The starting design is a helical minibinder of 92 residues, and its target is a GNAT-family acetyltransferase from Tenacibaculum. All structures and binding effects here are predictions, so they may be mistaken.

Target sequence: MGTTIKELTDSKKYFNILSEEWKELITPVWQQHASSSNIYGLFLNNELIGGGILFSKMPPFATQFEKDNATLFEKGYLYLGYVWVRENHRNKGYASNFLTLLKNEHPNQKYWLTIEEENLRYFYEQNGFTVYAESENEYPKEWILTYNG

Starting design: MTPREALEENRDLFEEKLREYAREEGEDLSDDEVEELMEAMASRLESVLGGEEVEIDEDDIDEIMRRFVKRYVRSGNYRALLGLVYYFYKLL

This is the structural model for those sequences.
């Protein structure tokens, strides 16, 4: 069966499928970010199995490395954060499906994101992202990747 | 003081709690692991909250470390640092 994406206005539905760590982080501060952000859910047969959050302003708890690159917003990039697939649906290509569906929904939109694991770099590069910057003073190390539309 | 400064001023207590709660989760951290974790904590607090001021006491440190260490040991990765940042943020 195919997957679809849909913008979610009920943030709690998305937060409830995240890891407990991410849910605890985003839930108490979401009110401050809700008006400038959009949640997109990934659905398989009407089941919410994953998604991500598009931020038009700096996401909560951004590192200094991320803050130092905030001019990407002025250049038309949206920050893609909280990309997630439910644990029982992992390793089946659904994260790549989400990225493809997002690109199709917004064909000229540019994105940026930050990763802390080098293996995720290869995943995002396979999905059309390129390394924009690597941190020099962040521990653990961070990479910013961009998708240029 | 900043959260990083508060951590460094109370470094011995943070290290004591790190080891205590790691043992509760079944891990005996080596000195090198403790040093690496303390540096990661300090670096992330500076990076995210370096411009903020906090007042913390021993009870705050105990609660912060109890939550952080449990998550770090169970996950085995630095994602737990986001929780650490959040617990400090709540004290602002």

The binder's helix 2 lies against target loops carrying Phe61, Thr63, Glu116 and Asn137 through Glu142. Its helices 3 and 4 meet the helical stretch from target Glu21 to Pro28, and helix 4 also reaches target Phe61 and Pro140. Each variant is built on and compared with the reference, the best design so far, which is initially the starting design.

Problem. Binder Glu36 hydrogen-bonds to and packs against target Tyr139. Binder Arg44 touches target Thr63, forms salt bridges with Glu116 and Glu142, and hydrogen-bonds to the Pro140 backbone. What do E36I and R44F do?

Solution. They are expected to hurt greatly, and the variant has no reliable pose. Neither new side chain can hydrogen-bond or pair with an acid, which probably costs helix 2 its polar anchors.

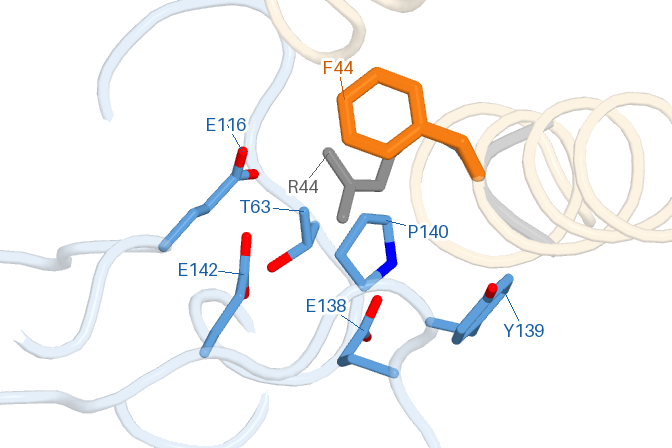
R44F, laid onto the reference pose near target Glu116, Pro140 and Glu142, with the old side chain gray, the new one orange and target residues blue. In every panel, a dashed line is a polar contact in that particular model; the text follows the consensus of the predictions, so the two can differ.

Problem. On helix 2, binder Glu39 rests on target Tyr139, and binder Ser43 hydrogen-bonds to that tyrosine's backbone. How do E39V and S43W fare?

Solution. The pair is predicted to be deleterious. Val39 makes no lasting contact, and Trp43 only grazes Tyr139. Binder Arg44 loses target Pro140 and Glu142, and binder Ser47 loses its hydrogen bond to target Glu138. A bulky indole may sit poorly where a small hydroxyl meets the loop.

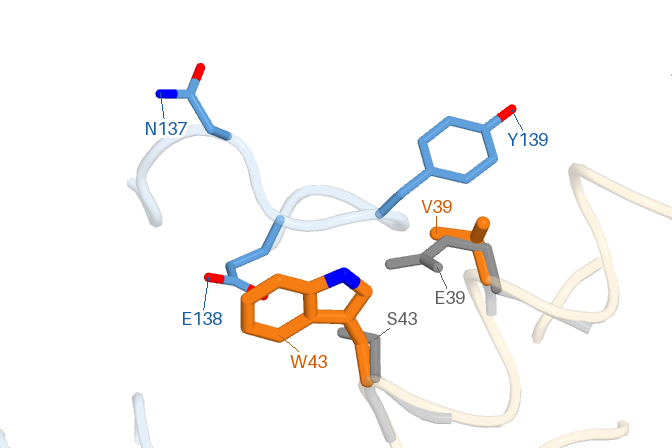
S43W and E39V beside target Asn137, Glu138 and Tyr139.

Problem. Binder Arg79, on helix 4, packs against target Glu21, while binder Ser75 and Leu84 have no regular target partner. What follows from S75G, R79N and L84A?

Solution. These edits are expected to help, and the variant becomes the reference. Asn79 still touches Glu21, while Gly75 and Ala84 stay off the target. Binder Tyr78 shifts from target Pro140 to Trp22 and Glu116, and binder Arg44 gives up Pro140 and Glu142. Smaller side chains may let helix 4 settle differently, but no single edit can be credited.

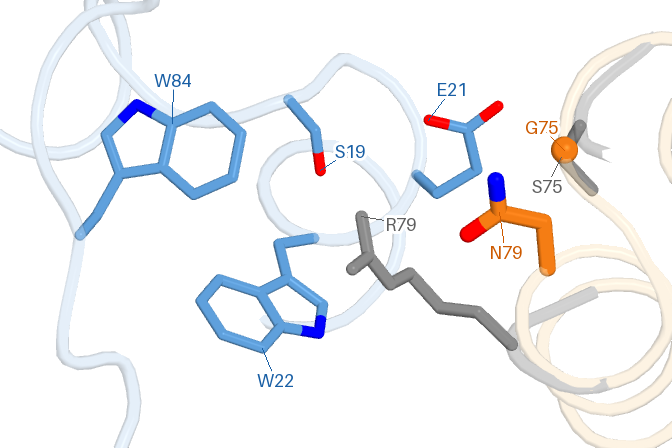
R79N and S75G with target Ser19, Glu21, Trp22 and Trp84.

Problem. Binder Arg44 now contacts target Thr63 and pairs with Glu116. Binder Asn79 meets target Glu21, and binder Val85 meets target Phe61. What is the effect of R44Y, N79I and V85A?

Solution. The prediction is strongly deleterious, with no dependable placement of the binder. Tyrosine cannot form the salt bridge, and alanine offers Phe61 less nonpolar surface, so both helices may lose their hold.

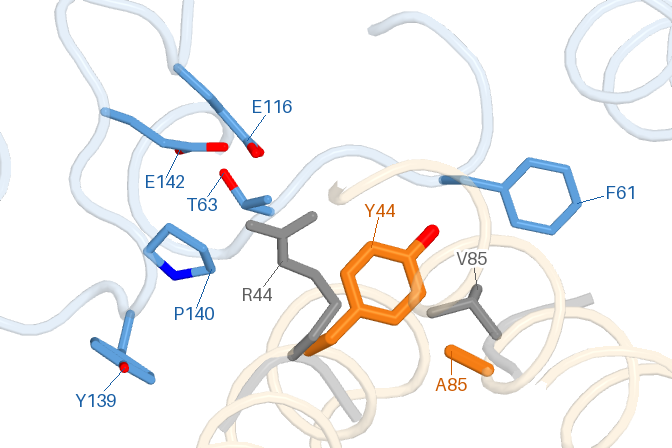
R44Y and V85A, laid onto the reference pose near target Phe61, Glu116 and Pro140.

Problem. Binder Ser47 touches target Thr63 and hydrogen-bonds to Glu138 and the Gln64 backbone, using its own backbone as well as its hydroxyl. Binder Ala40 packs on target Tyr139, and binder Leu81 on target Pro140. How do A40G, S47H and L81M compare?

Solution. They are expected to hurt badly, leaving the pose uncertain. Histidine is probably too large for the serine's close fit, and glycine both removes a packing methyl group and tends to weaken helices.

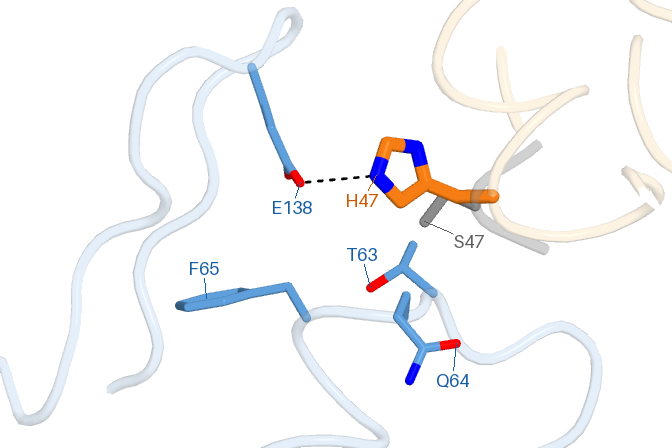
S47H among target Thr63, Gln64, Phe65 and Glu138.

Problem. R44Y and L81F put aromatic rings in place of the binder arginine paired with target Glu116 and the binder leucine lying on target Pro140. What results?

Solution. This variant is predicted to be highly deleterious. Tyr44 hydrogen-bonds to Glu116 and packs on Pro140, but Phe81 has no stable target contact, and binder Ser47 loses target Glu138. A neutral hydrogen bond may be a poor substitute for a charge pair, though the lost leucine packing could also matter.

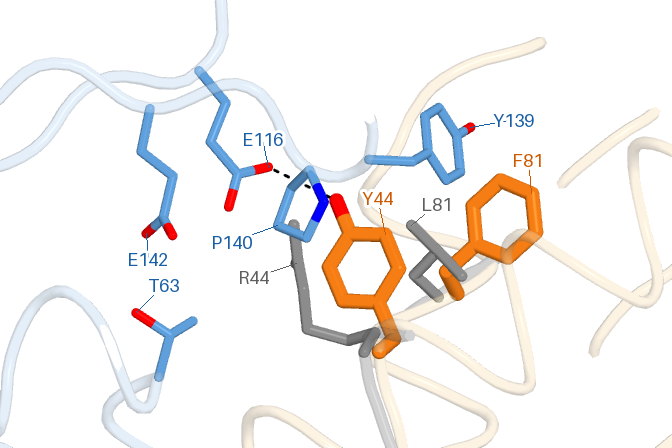
R44Y and L81F near target Thr63, Glu116 and Pro140.

Problem. In this reference, binder Glu39 only brushes target Tyr139, while binder Ser47 bonds to target Gln64 and Glu138. What happens with E39L and S47N?

Solution. A large loss is predicted, and no trustworthy pose emerges. Asparagine can hydrogen-bond, but its amide is larger than a hydroxyl and may not fit the same geometry. The leucine's share is unknown.

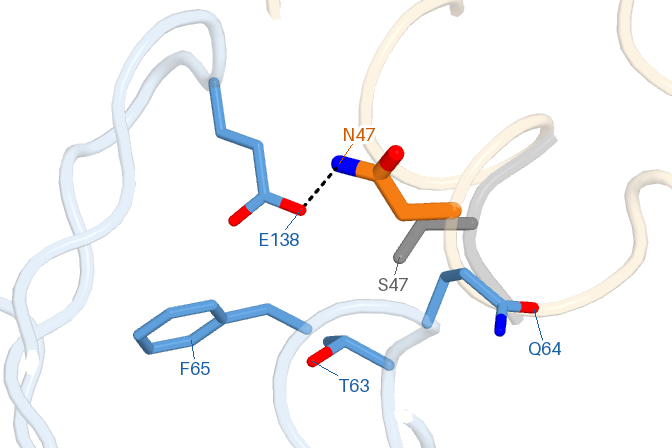
S47N beside target Thr63, Gln64, Phe65 and Glu138.

Problem. S47N is now combined with N79R, which restores the original arginine beside target Glu21, and L82Y. Binder Leu82 lightly touches target Glu21, Trp22 and Leu25. How does this combination do?

Solution. It is expected to hurt severely, again without a settled pose. Sharing S47N with the previous variant casts suspicion on that edit, although a tyrosine at binder position 82 could also crowd the target helix.

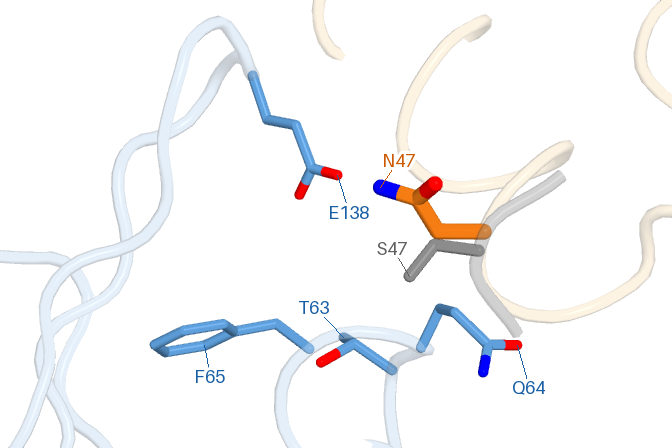
S47N with the surrounding target residues Thr63, Gln64, Phe65 and Glu138.

Problem. Binder Arg74, on helix 3, forms a salt bridge with target Glu21, and binder Leu82 skims target Glu21, Trp22 and Leu25. What do R74N and L82E bring?

Solution. Their predicted effect is strongly deleterious. Glu82 hydrogen-bonds to Trp22 and packs on Leu25, but Asn74 loses touch with the target, and binder Tyr78 no longer packs on Trp22. Removing a positive charge and adding a negative one probably suits this acidic helix poorly.

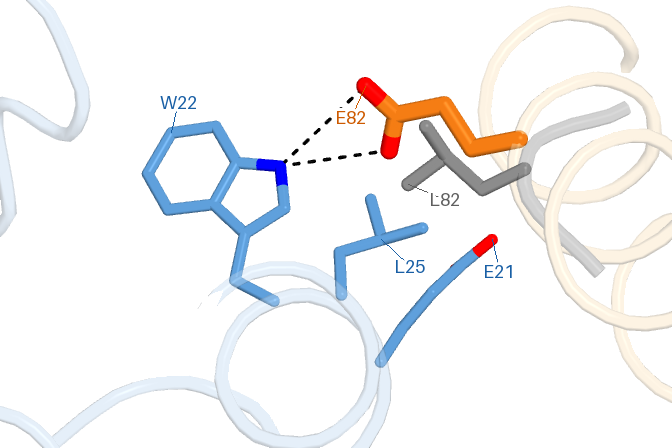
L82E next to target Glu21, Trp22 and Leu25.

Problem. R44L replaces the binder's partner for target Thr63 and Glu116, and L82M changes its light contact around target Leu25. What is expected?

Solution. The pair is expected to hurt considerably. Leu44 packs on target Pro140, Met82 reaches target Leu25 and Phe61, and binder Tyr86 gains Phe61. However, the Glu116 salt bridge is gone, binder Ser47 loses target Glu138, and binder Tyr78 loses its packing on target Trp22. Added nonpolar contact apparently cannot repay these losses.

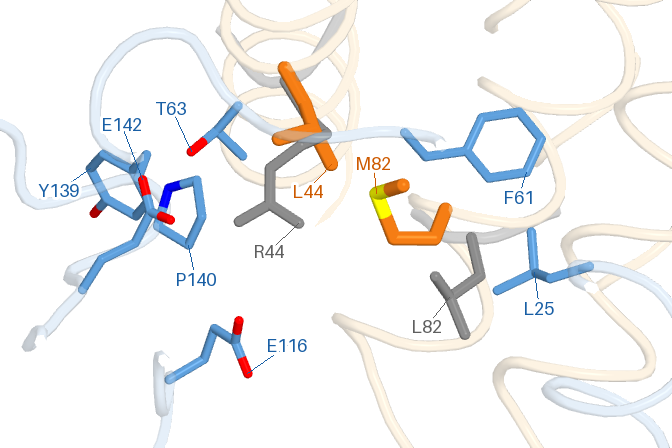
R44L and L82M with target Leu25, Phe61, Glu116 and Pro140.

Problem. Binder Glu39 makes only faint contact with target Tyr139, and binder Asn77, on helix 4, has no consistent partner. How do E39M and N77R fare?

Solution. They are predicted to be beneficial, and both enter the reference. Met39 packs on Tyr139 and Arg77 on target Pro140. Long, flexible side chains seem able to reach this loop, and the charge changes may also suit its acidic surroundings. Their separate contributions are unknown.

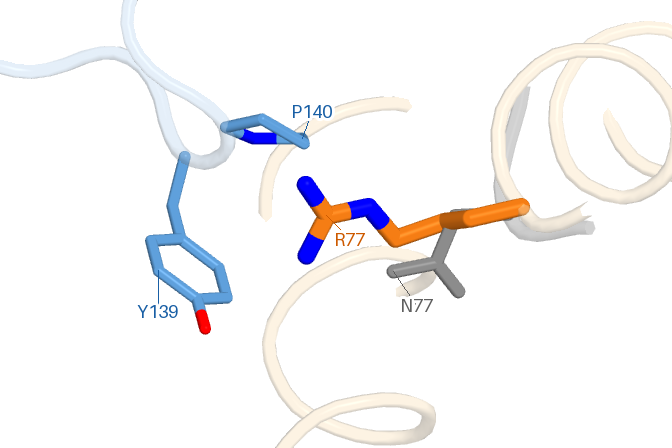
N77R beside target Tyr139 and Pro140.

Problem. Neither binder Lys70, on helix 3, nor binder Lys90, on helix 4, stays in contact with the target. What do K70E and K90L do?

Solution. They are expected to help, so this variant becomes the reference. Glu70 and Leu90 also remain off the target, and the contacts do not explain the gain.

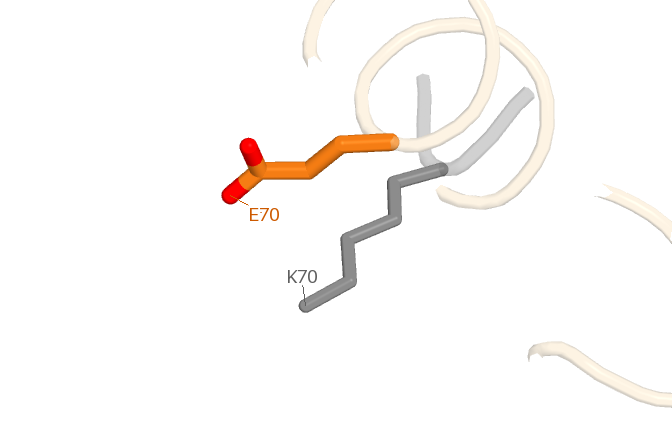
K70E, with no target residue close enough to be drawn.

Problem. Binder Val48 packs on target Phe61 and Thr63, and its backbone hydrogen-bonds to Lys67. Binder Tyr89 lies against target Val29 and Phe61. What follows from V48H and Y89M?

Solution. The edits are predicted to be very deleterious, and the binder cannot be placed with confidence. Both alter the packing around Phe61, which may prefer a compact nonpolar valine and a flat ring to polar histidine and flexible methionine.

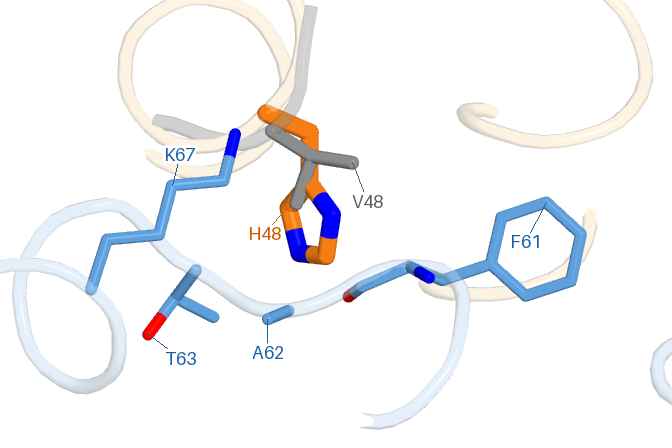
V48H near target Phe61, Ala62, Thr63 and Lys67.

Problem. Binder Ser47 bonds to target Gln64 and Glu138, binder Arg71 touches target Glu21 and pairs with Glu24, and binder Arg77 rests on target Pro140. How does a variant with S47M, R71Q and R77Q compare?

Solution. It is expected to hurt substantially and yields no reliable pose. Methionine lacks the serine's hydroxyl, and the glutamines remove positive charge facing an acidic surface. Either change could be responsible.

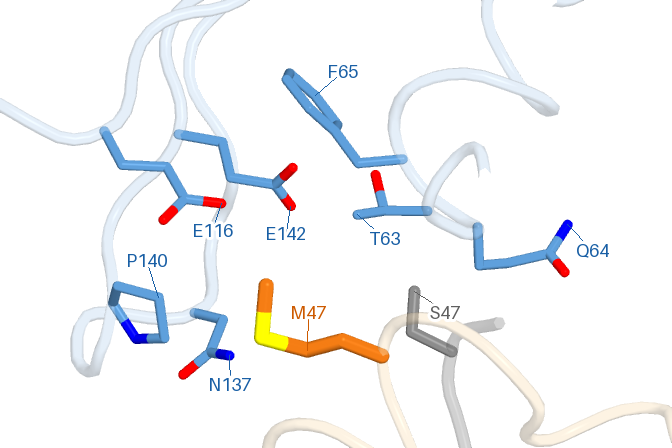
S47M with nearby target residues including Thr63, Gln64 and Glu116.

Problem. Binder Tyr78 hydrogen-bonds to target Trp22 and packs on it and Glu116, while binder Ser47 holds target Gln64 and Glu138. What is the effect of S47V and Y78K?

Solution. The prediction is sharply deleterious, with the pose unresolved. Valine is small but has no hydroxyl, suggesting that size is not the only requirement at position 47. Lysine also gives up the ring that meets Trp22.

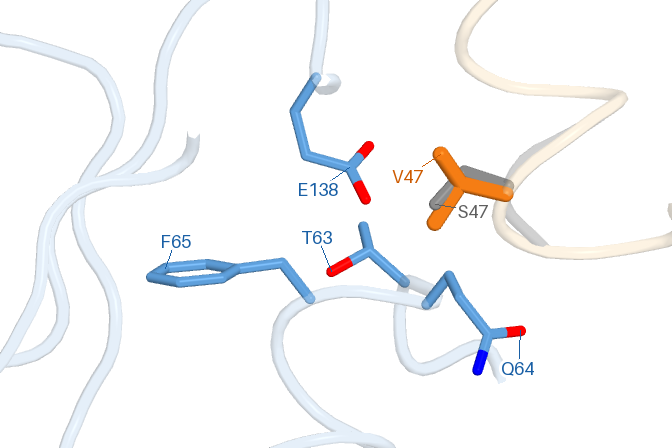
S47V, laid onto the reference pose beside target Thr63, Gln64 and Glu138.

Problem. Binder Arg44 pairs with target Glu116, binder Tyr78 bonds to target Trp22, and binder Asn79 touches target Glu21. What do the conservative edits R44K, Y78F and N79T do?

Solution. They are predicted to be deleterious. Lys44 pairs with Glu116 and target Glu142, Thr79 still touches Glu21, and Phe78 keeps its packing but loses the hydrogen bond. Binder Arg67, Leu82 and Tyr89 gain contacts with target Glu24, Leu25 and Gln32, respectively, while binder Arg74 loses Glu21 and Tyr89 loses target Val29. The missing hydroxyl may matter, but these mixed changes do not identify a cause.

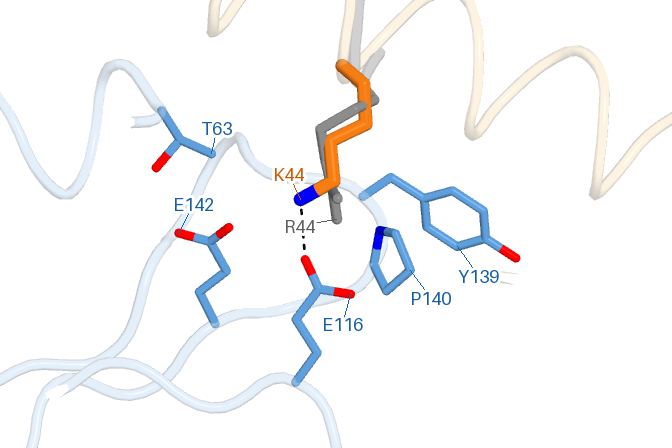
R44K near target Thr63, Glu116, Pro140 and Glu142.

The best design overall carries E39M, K70E, S75G, N77R, R79N, L84A and K90L. It is predicted to bind far better than the start, with a confidently modelled interface.

Final design: MTPREALEENRDLFEEKLREYAREEGEDLSDDEVEELMMAMASRLESVLGGEEVEIDEDDIDEIMRRFVERYVRGGRYNALLGAVYYFYLLL

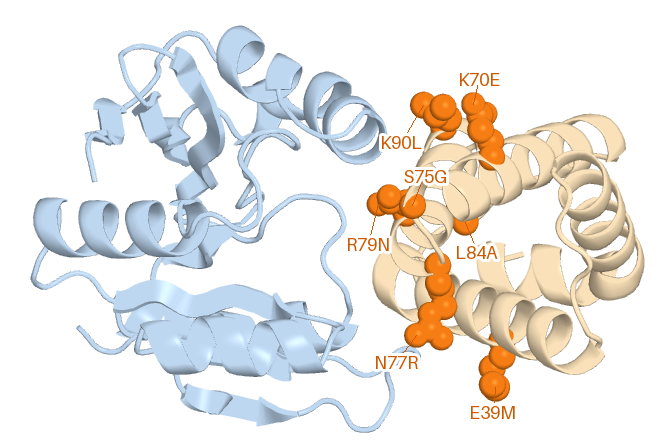
The final complex, with the target pale blue, the binder pale orange and side chains that differ from the start as orange spheres.

The predictions favor a binder that combines positive charge with closely fitted packing, although every edit is seen in company, so individual preferences remain inferences. Arginines at binder positions 44, 71 and 74 meet target Glu116, Glu24 and Glu21. Binder position 47 favors serine, small and able to bond to target Gln64 and Glu138. Binder Glu36, Met39, Ala40 and Ser43 hold target Tyr139, while binder Arg77 and Leu81 cover target Pro140. Binder Tyr78 offers target Trp22 both a ring and a hydroxyl. Binder Val48, Val85, Tyr86 and Tyr89 supply nonpolar surface to the patch formed by target Phe61, Leu25, Pro28 and Val29.

The predictions disfavor replacing Ser47, trading Arg44 for a hydrophobic or aromatic residue, adding bulk at binder position 43, disturbing the packing around target Phe61, and making the binder more negative opposite target Glu21 and Glu24. The predicted gains come from editing peripheral or noncontacting positions while keeping the central anchors.